Substitutions in a nanobody against a HigA family antidote protein

A histidine in a loop near the target's N-terminus was the most distinctive residue of this site, with side chains from the starting nanobody's framework and all three CDRs gathered around it. The target was an addiction module antidote protein of the HigA family, from Actinomycetes. All structures and binding effects described here were computed, and none was measured.

Target sequence: MSTAHGPIHPGEILLEEFLNPHGITQSRFAQRISVPAHRIDEVVHGKRAISPDAALRLARALGTSDRFWMNLQSRYDLEVARSRHRVVIGWVSYDALPR

Starting nanobody: QVQLQESGGGLVQPGGSLRLSCAASGFIGGSIVLSWVRQAPGEGREWVSRIRRRSGTTYYADSVKGRFTIARDNVKNTLYLLMDSLKSDDTAVYYCARLTLDLPIPELQDYWGQGTQVTVSS

Modelled complex:
């Protein structure tokens, strides 16, 4: 896995690749999936993570797998962690773990 | 082969400028983000900048803000990095990368270039 793009929050993908290209407003989308509009607003601004419940709703509404959204969230969380801590993973970690 | 190929690297003195280019050959459809990453000798890869293909919104690492400019040409399918006020700390192999969103079943894929050397030395 790479740091190729920096952290990209799943909300950025939702807004820029699913909502904006189809002219769907955040409030209309929130209505469509039966969540409060502020929750969608927080997600698209990177202030709220994609929960498993949100992933299921997004998958159904947008024709993705639910794993697509969970994978985006995991990828983002790892990229943020790397940028903050400059994580160094050495061979000792792999050799020390039980099989 | 689908390839991303960087060019424009070289040796430059501190304070100098370079322009990197990244051309895509072959089929790469569905790009949503185009990026520059660098790797200095003995270090891990460090993200430098990204640009959203559709909107053109740009993002920069703090280490390069105000000195580097990312741009893209969607017609020529080419990515650029304009590097000004270069410092010795900027010495690295520079890679371009693309994030694609494949359809109709959405999947993300990463594509990497082969790298171009930038050396900033007195």
């Amino acid at each position: 896995m790479s740091t190729a793009h920096g952290p990209i929050h799943p909300g950025e993908i939702l807004l820029e690749e699913f909502l904006n290209p189809h002219g769907i407003t955040q409030s209309r989308f929130a209505q469509r999936i039966s969540v409060p509009a502020h929750r969608i607003d927080e997600v698209v601004h990177g202030k709220r993570a994609i929960s498993p419940d949100a992933a299921l709703r997004l998958a159904r509404a947008l024709g993705t797998s639910d794993r697509f959204w969970m994978n985006l969230q995991s990828r983002y969380d790892l990229e943020v962690a790397r940028s903050r801590h400059r994580v160094v993973i050495g061979w000792v970690s792999y050799d020390a773990l039980p099989r | 082969q689908v390839q991303l190929q960087e060019s424009g690297g070289g040796l430059v003195q501190p304070g100098g400028s370079l322009r990197l280019s990244c051309a895509a050959s072959g089929f790469i459809g569905g790009s949503i983000v185009l990026s520059w990453v660098r790797q200095a000798p003995g270090e891990g890869r460090e993200w430098v900048s990204r640009i959203r293909r559709r909107s053109g919104t740009t993002y920069y690492a703090d280490s390069v803000k105000g000195r580097f400019t990312i741009a893209r040409d969607n017609v020529k399918n080419t990515l650029y990095l304009l590097m000004d006020s270069l410092k010795s700390d900027d010495t690295a192999v520079y890679y371009c990368a693309r994030l694609t969103l494949d359809l109709p079943i959405p999947e993300l894929q990463d594509y990497w270039g082969q790298g171009t050397q930038v050396t900033v030395s007195s």

Numbering runs sequentially along each chain and follows no antibody scheme. That histidine, target H5, touched binder V33, S35, W47, R50, L99 and D110. The binder's CDR2 arginines faced the acidic target residues E12, E16 and E17, while CDR3 covered target F18, F68 and L72. Each candidate carried substitutions in the nanobody and was compared with the baseline, meaning the best design up to that point.

Relative to the starting baseline, R54M+L99P+P106N made the predicted interaction far weaker. Binder R54 had formed a salt bridge with target E17, L99 had rested against target H5, and P106 had covered target F18, T64 and F68. The candidate could not be placed reliably on the target, so there were no new contacts to inspect, and no single substitution could be blamed.

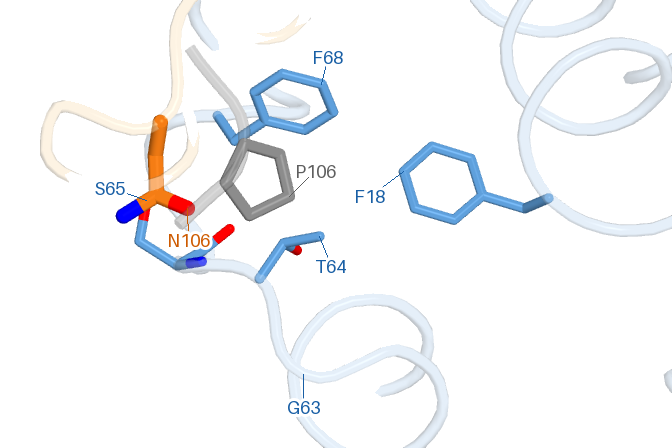
P106N near target F18, T64 and F68, with the old side chain gray, the new one orange and target residues blue. The close-ups each come from a single predicted structure, whose polar contacts are dashed; the text goes by what most predictions agree on, which may be fewer bonds.

I32L probably left the binder holding the target far less tightly, going by the prediction. Binder I32, in CDR1, had leaned on target E17, and the leucine version yielded no dependable binding pose. That contact did not explain so large an effect from moving a methyl branch.

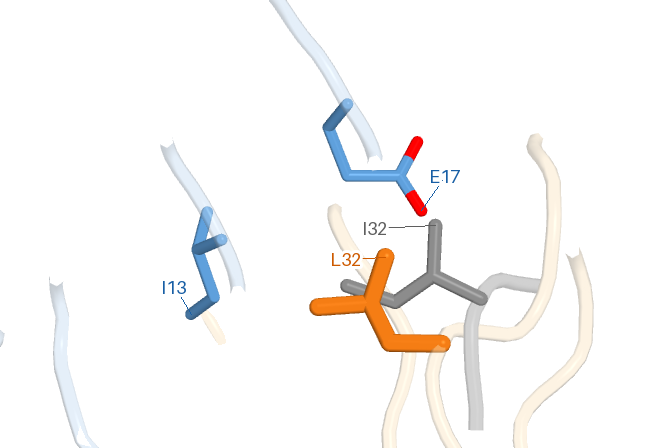
I32L beside target I13 and E17.

The candidate I32N+R54Y+E107R was classed as affinity-reducing in the prediction. Binder N32 only grazed target E17, and Y54 kept its contact with target P21 but lost the arginine's bonds to target E16 and E17. In CDR3, R107 found no steady partner, L108 left target L72, and D110 lost its salt bridge to target R75. New contacts from binder S55 and Y59 apparently did not compensate, and the starting design remained the baseline.

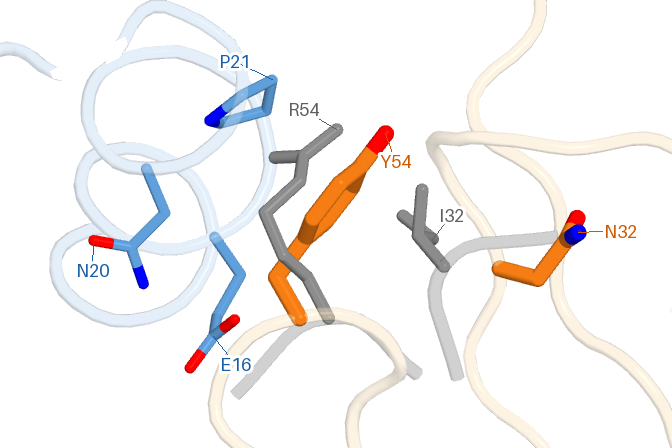
R54Y and I32N with target E16, N20 and P21, the old binder laid onto the new pose.

The R52S+R54K+T57K candidate seemed to have a higher predicted affinity than the baseline. In CDR2, S52 exchanged the arginine's salt bridges to target E12 and E17 for a hydrogen bond to E17. Binder K54 lay against target E17 and P21, and K57 reached target E16, where threonine had made no steady contact. The backbones of binder R53 and K54 now bonded to target E17, and binder S55 bonded to target E16, although L101 lost its contact with target E17 and F18. My inference was that a close, hydrogen-bonded loop suited this acidic helix better than the long arginines had. All three substitutions were carried forward, with the credit shared.

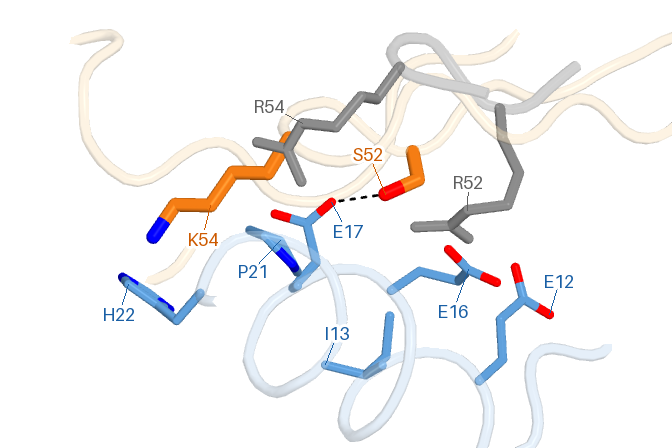
R52S and R54K among target E12, E16, E17 and P21.

Grafting P106G onto that baseline improved its modelled grip on the target. By then binder P106, in CDR3, only brushed target S65, whereas glycine made a backbone hydrogen bond to target N71. Glycine has an amide hydrogen and a backbone freedom that proline lacks, and either could have helped the loop settle. G106 was kept.

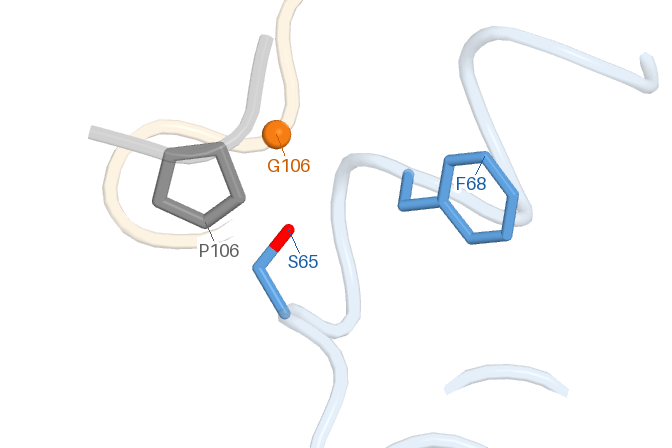
P106G near target S65 and F68.

As I read the prediction, I32L on this newer baseline was a non-event for binding. Binder I32 now touched target I13, E17 and F68, and leucine retained only F68, at no evident cost. The contrast with its earlier result suggested that the effect depended on the surrounding design. I32 stayed.

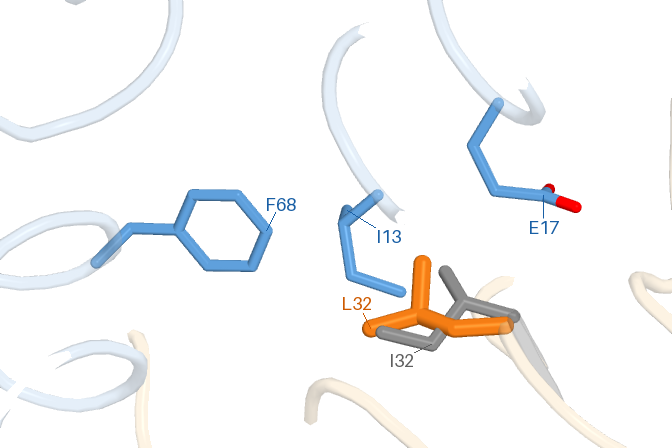
I32L with target I13, E17 and F68.

Compared with the baseline, R50V+L99Y+L108M made the computed interaction much weaker. Binder R50 had hydrogen-bonded to the backbone of target H5 and P7 and formed a salt bridge with target E12, none of which a valine side chain can do. Binder L99 had touched target H5, and L108 had sat against target F68, N71 and L72. No trustworthy pose emerged, so the loss of R50 was only one plausible cause.

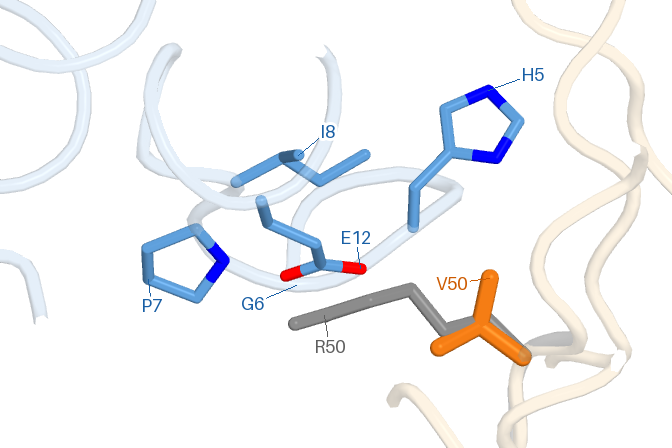
R50V with target H5, P7, I8 and E12, the variant laid onto the earlier design's pose.

L103E probably tightened binding, according to the calculation. Binder L103, in CDR3, had made no lasting contact, while glutamate hydrogen-bonded to both the backbone and the side chain of target S65. A carboxylate is a good acceptor for amide and hydroxyl groups, which may have contributed, as may replacing an idle hydrophobic side chain. E103 joined the baseline.

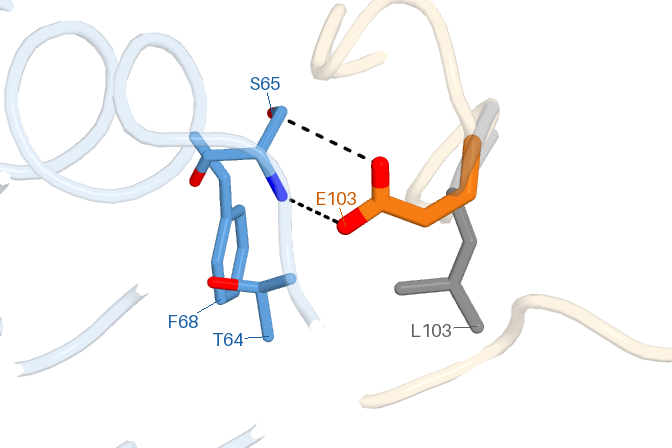
L103E beside target T64, S65 and F68.

For I105T, the predicted classification was roughly affinity-neutral. Either residue at this CDR3 position merely skimmed target S65 and R67. Binder E103 lost its hydrogen bonds to target S65 without a clear penalty, so those bonds were unlikely to be the whole explanation for the glutamate's benefit. I105 was retained.

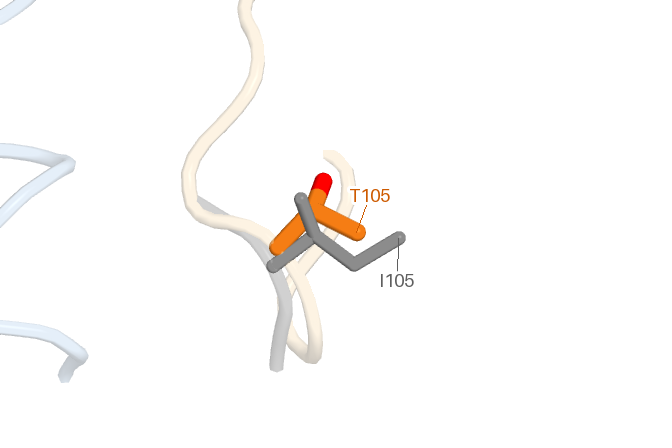
I105T, with no target residue close enough to be drawn.

The modelled affinity of S52Q+S55H+E103W appeared far lower than the baseline's. Binder Q52 hydrogen-bonded to target E12 in place of E16 and E17. H55 still bonded to target E16 but lost the serine's hold on its backbone, and W103 gave up target S65 for a glancing contact with target G63. Larger side chains may have disrupted the close polar fit of both loops, though their separate effects were unknown.

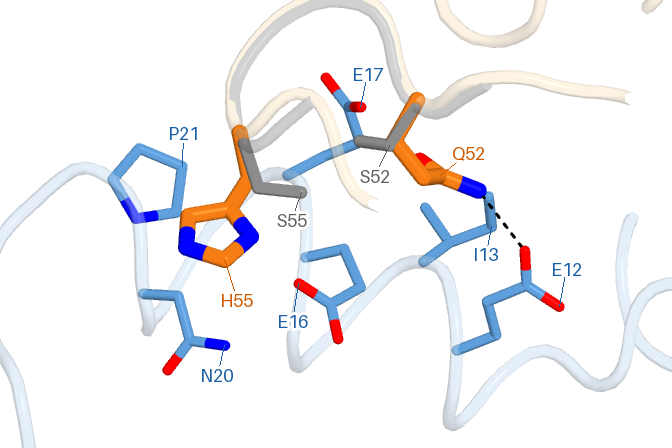
S55H and S52Q among target E12, E16, E17 and N20.

Putting S52K+L99E+L108W into the baseline greatly loosened its predicted grip. Binder S52 had bonded to target E16 and E17, L99 had touched target H5, and L108 had fitted against target F68, N71 and L72. The candidate had no reliable pose. Crowding by lysine or tryptophan and burial of the new glutamate were possible causes, but remained guesses.

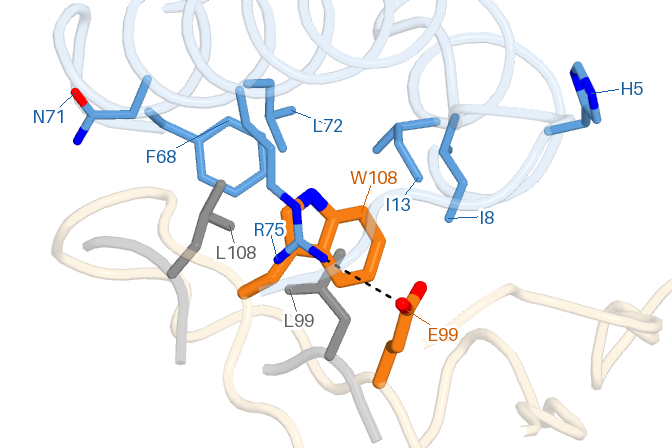
L108W and L99E with target H5, F68, N71, L72 and R75.

The way I saw it, L101V was a predicted gain for binding. Both leucine and valine at this CDR3 position rested on target F68, and binder E103 gained close contact with target S65. The shorter side chain may have let the loop sit more snugly, although the contacts changed too little to establish that. V101 was carried forward.

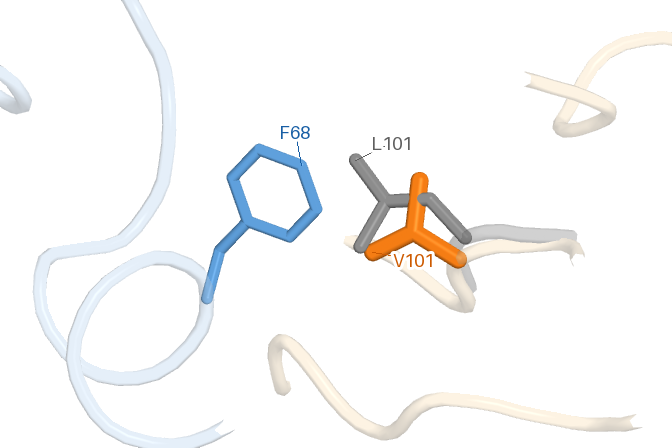
L101V next to target F68.

Relative to the updated baseline, I105L made the computed interaction neither clearly stronger nor clearly weaker. Leucine stayed on the fringe, just reaching target S65 and R67, as isoleucine had, along with target N71. A new backbone hydrogen bond from binder G106 to target S65 brought no apparent benefit, and the baseline stood.

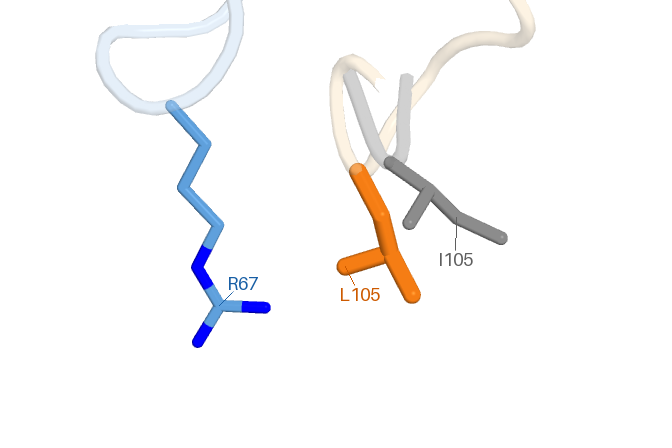
I105L near target R67.

S55L+R98V+D110M was expected to leave the binder attached less tightly. Binder L55 touched target N20 and P21 in place of the serine's hydrogen bonds to target E16. M110 lay against target R75 but lacked the aspartate's salt bridge to it and its hydrogen bond to target H5. Binder position 98 had little contact before and none steady afterward. Binder S35 also lost its bond to target H5, and I32 left target I13 and E17. Trading matched polar groups for hydrophobic ones was the likely cost.

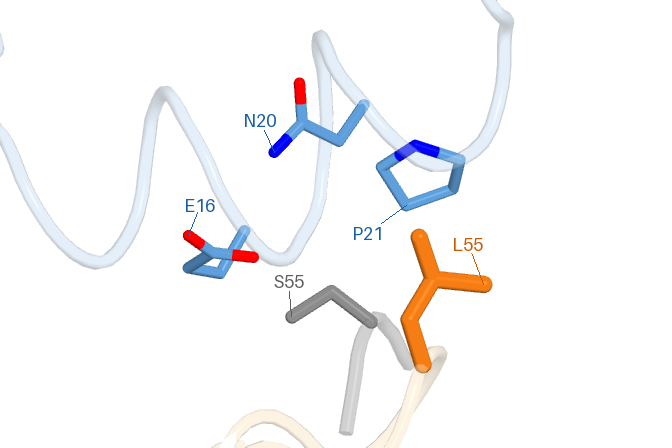
S55L with target E16, N20 and P21.

The prediction classed K54F+R98H+E103Y as strongly affinity-reducing. Binder F54 kept the lysine's contacts with target E17 and P21, and H98, like the arginine, hardly reached target H5. Y103 spread over target F18, T64 and F68 and bonded to target S65 through its own backbone, while binder S55 lost a hydrogen bond to the backbone of target E16. These contacts did not account for such a large drop.

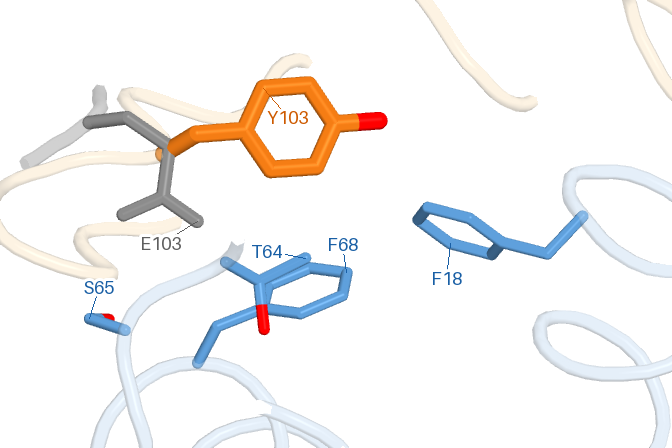
E103Y among target F18, T64, S65 and F68.

Seemingly, G106Y had a lower computed affinity than the baseline. The tyrosine bonded to the backbone of target G63 and covered target T64, S65 and F68, but the glycine's bond to target N71 disappeared. Binder E103 also lost its bonds to target S65, and I32 lost target F68. I inferred that the ring made room for itself at its neighbours' expense.

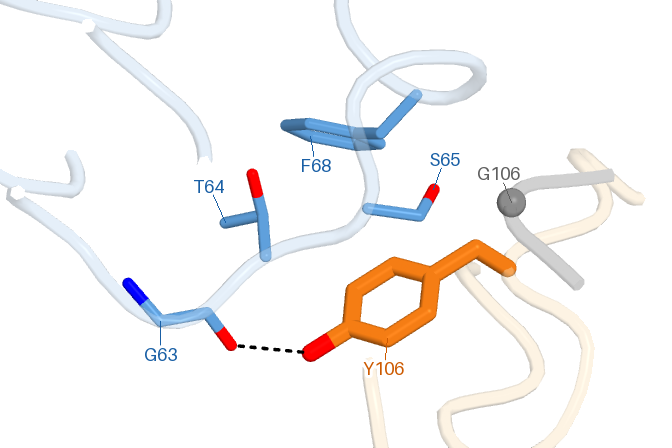
G106Y with target G63, T64, S65 and F68.

Grafting I32L onto the current baseline left its predicted grip about unchanged. Leucine again kept target F68 while losing target I13 and E17, and binder S52 lost its hydrogen bonds to target E16 and E17. The contacts did not show why this cost so little, and I32 remained.

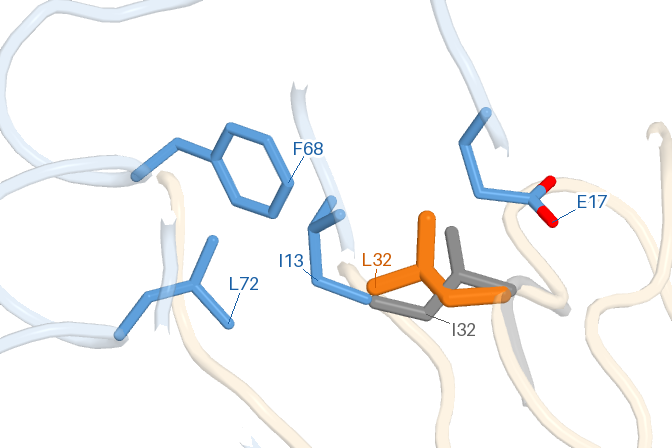
I32L near target I13, E17, F68 and L72.

The best design overall was the one completed by L101V. It carried R52S+R54K+T57K+L101V+L103E+P106G, had a confidently modelled interface, and was predicted to bind far better than the starting nanobody.

Final nanobody: QVQLQESGGGLVQPGGSLRLSCAASGFIGGSIVLSWVRQAPGEGREWVSRISRKSGKTYYADSVKGRFTIARDNVKNTLYLLMDSLKSDDTAVYYCARLTVDEPIGELQDYWGQGTQVTVSS

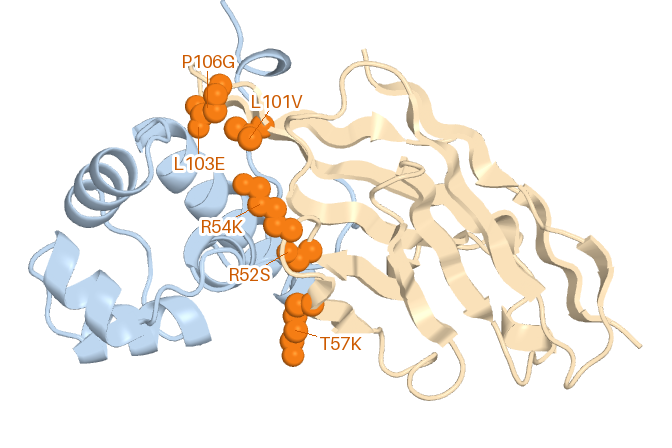
The whole final complex, with the target pale blue, the binder pale orange and side chains that differ from the start as orange spheres.

The predictions favored a binder that enclosed the target's N-terminal loop. Binder S35, W47, R50, L99 and D110 surrounded target H5, and framework V37 and W112 covered target A4, with R50 and D110 also supplying opposite charges for target E12 and R75. Every candidate that changed R50, L99 or D110 fared worse, although always with other substitutions present. At target E16 and E17, the preferred CDR2 combined small polar residues at 52 and 55 with lysines at 54 and 57, and it relied heavily on backbone hydrogen bonds.

Around target F68 and L72, the predictions favored modest aliphatic side chains, namely binder I32, V101 and L108, together with glutamate at 103 facing target S65 and glycine at 106 beside target N71. Binder position 105 tolerated both alternatives tried. The changes to avoid were tyrosine at 106 and combinations that put bulky residues at 52, 55 or 103 or stripped the polar partners from target H5, even when the replacements made new contacts of their own.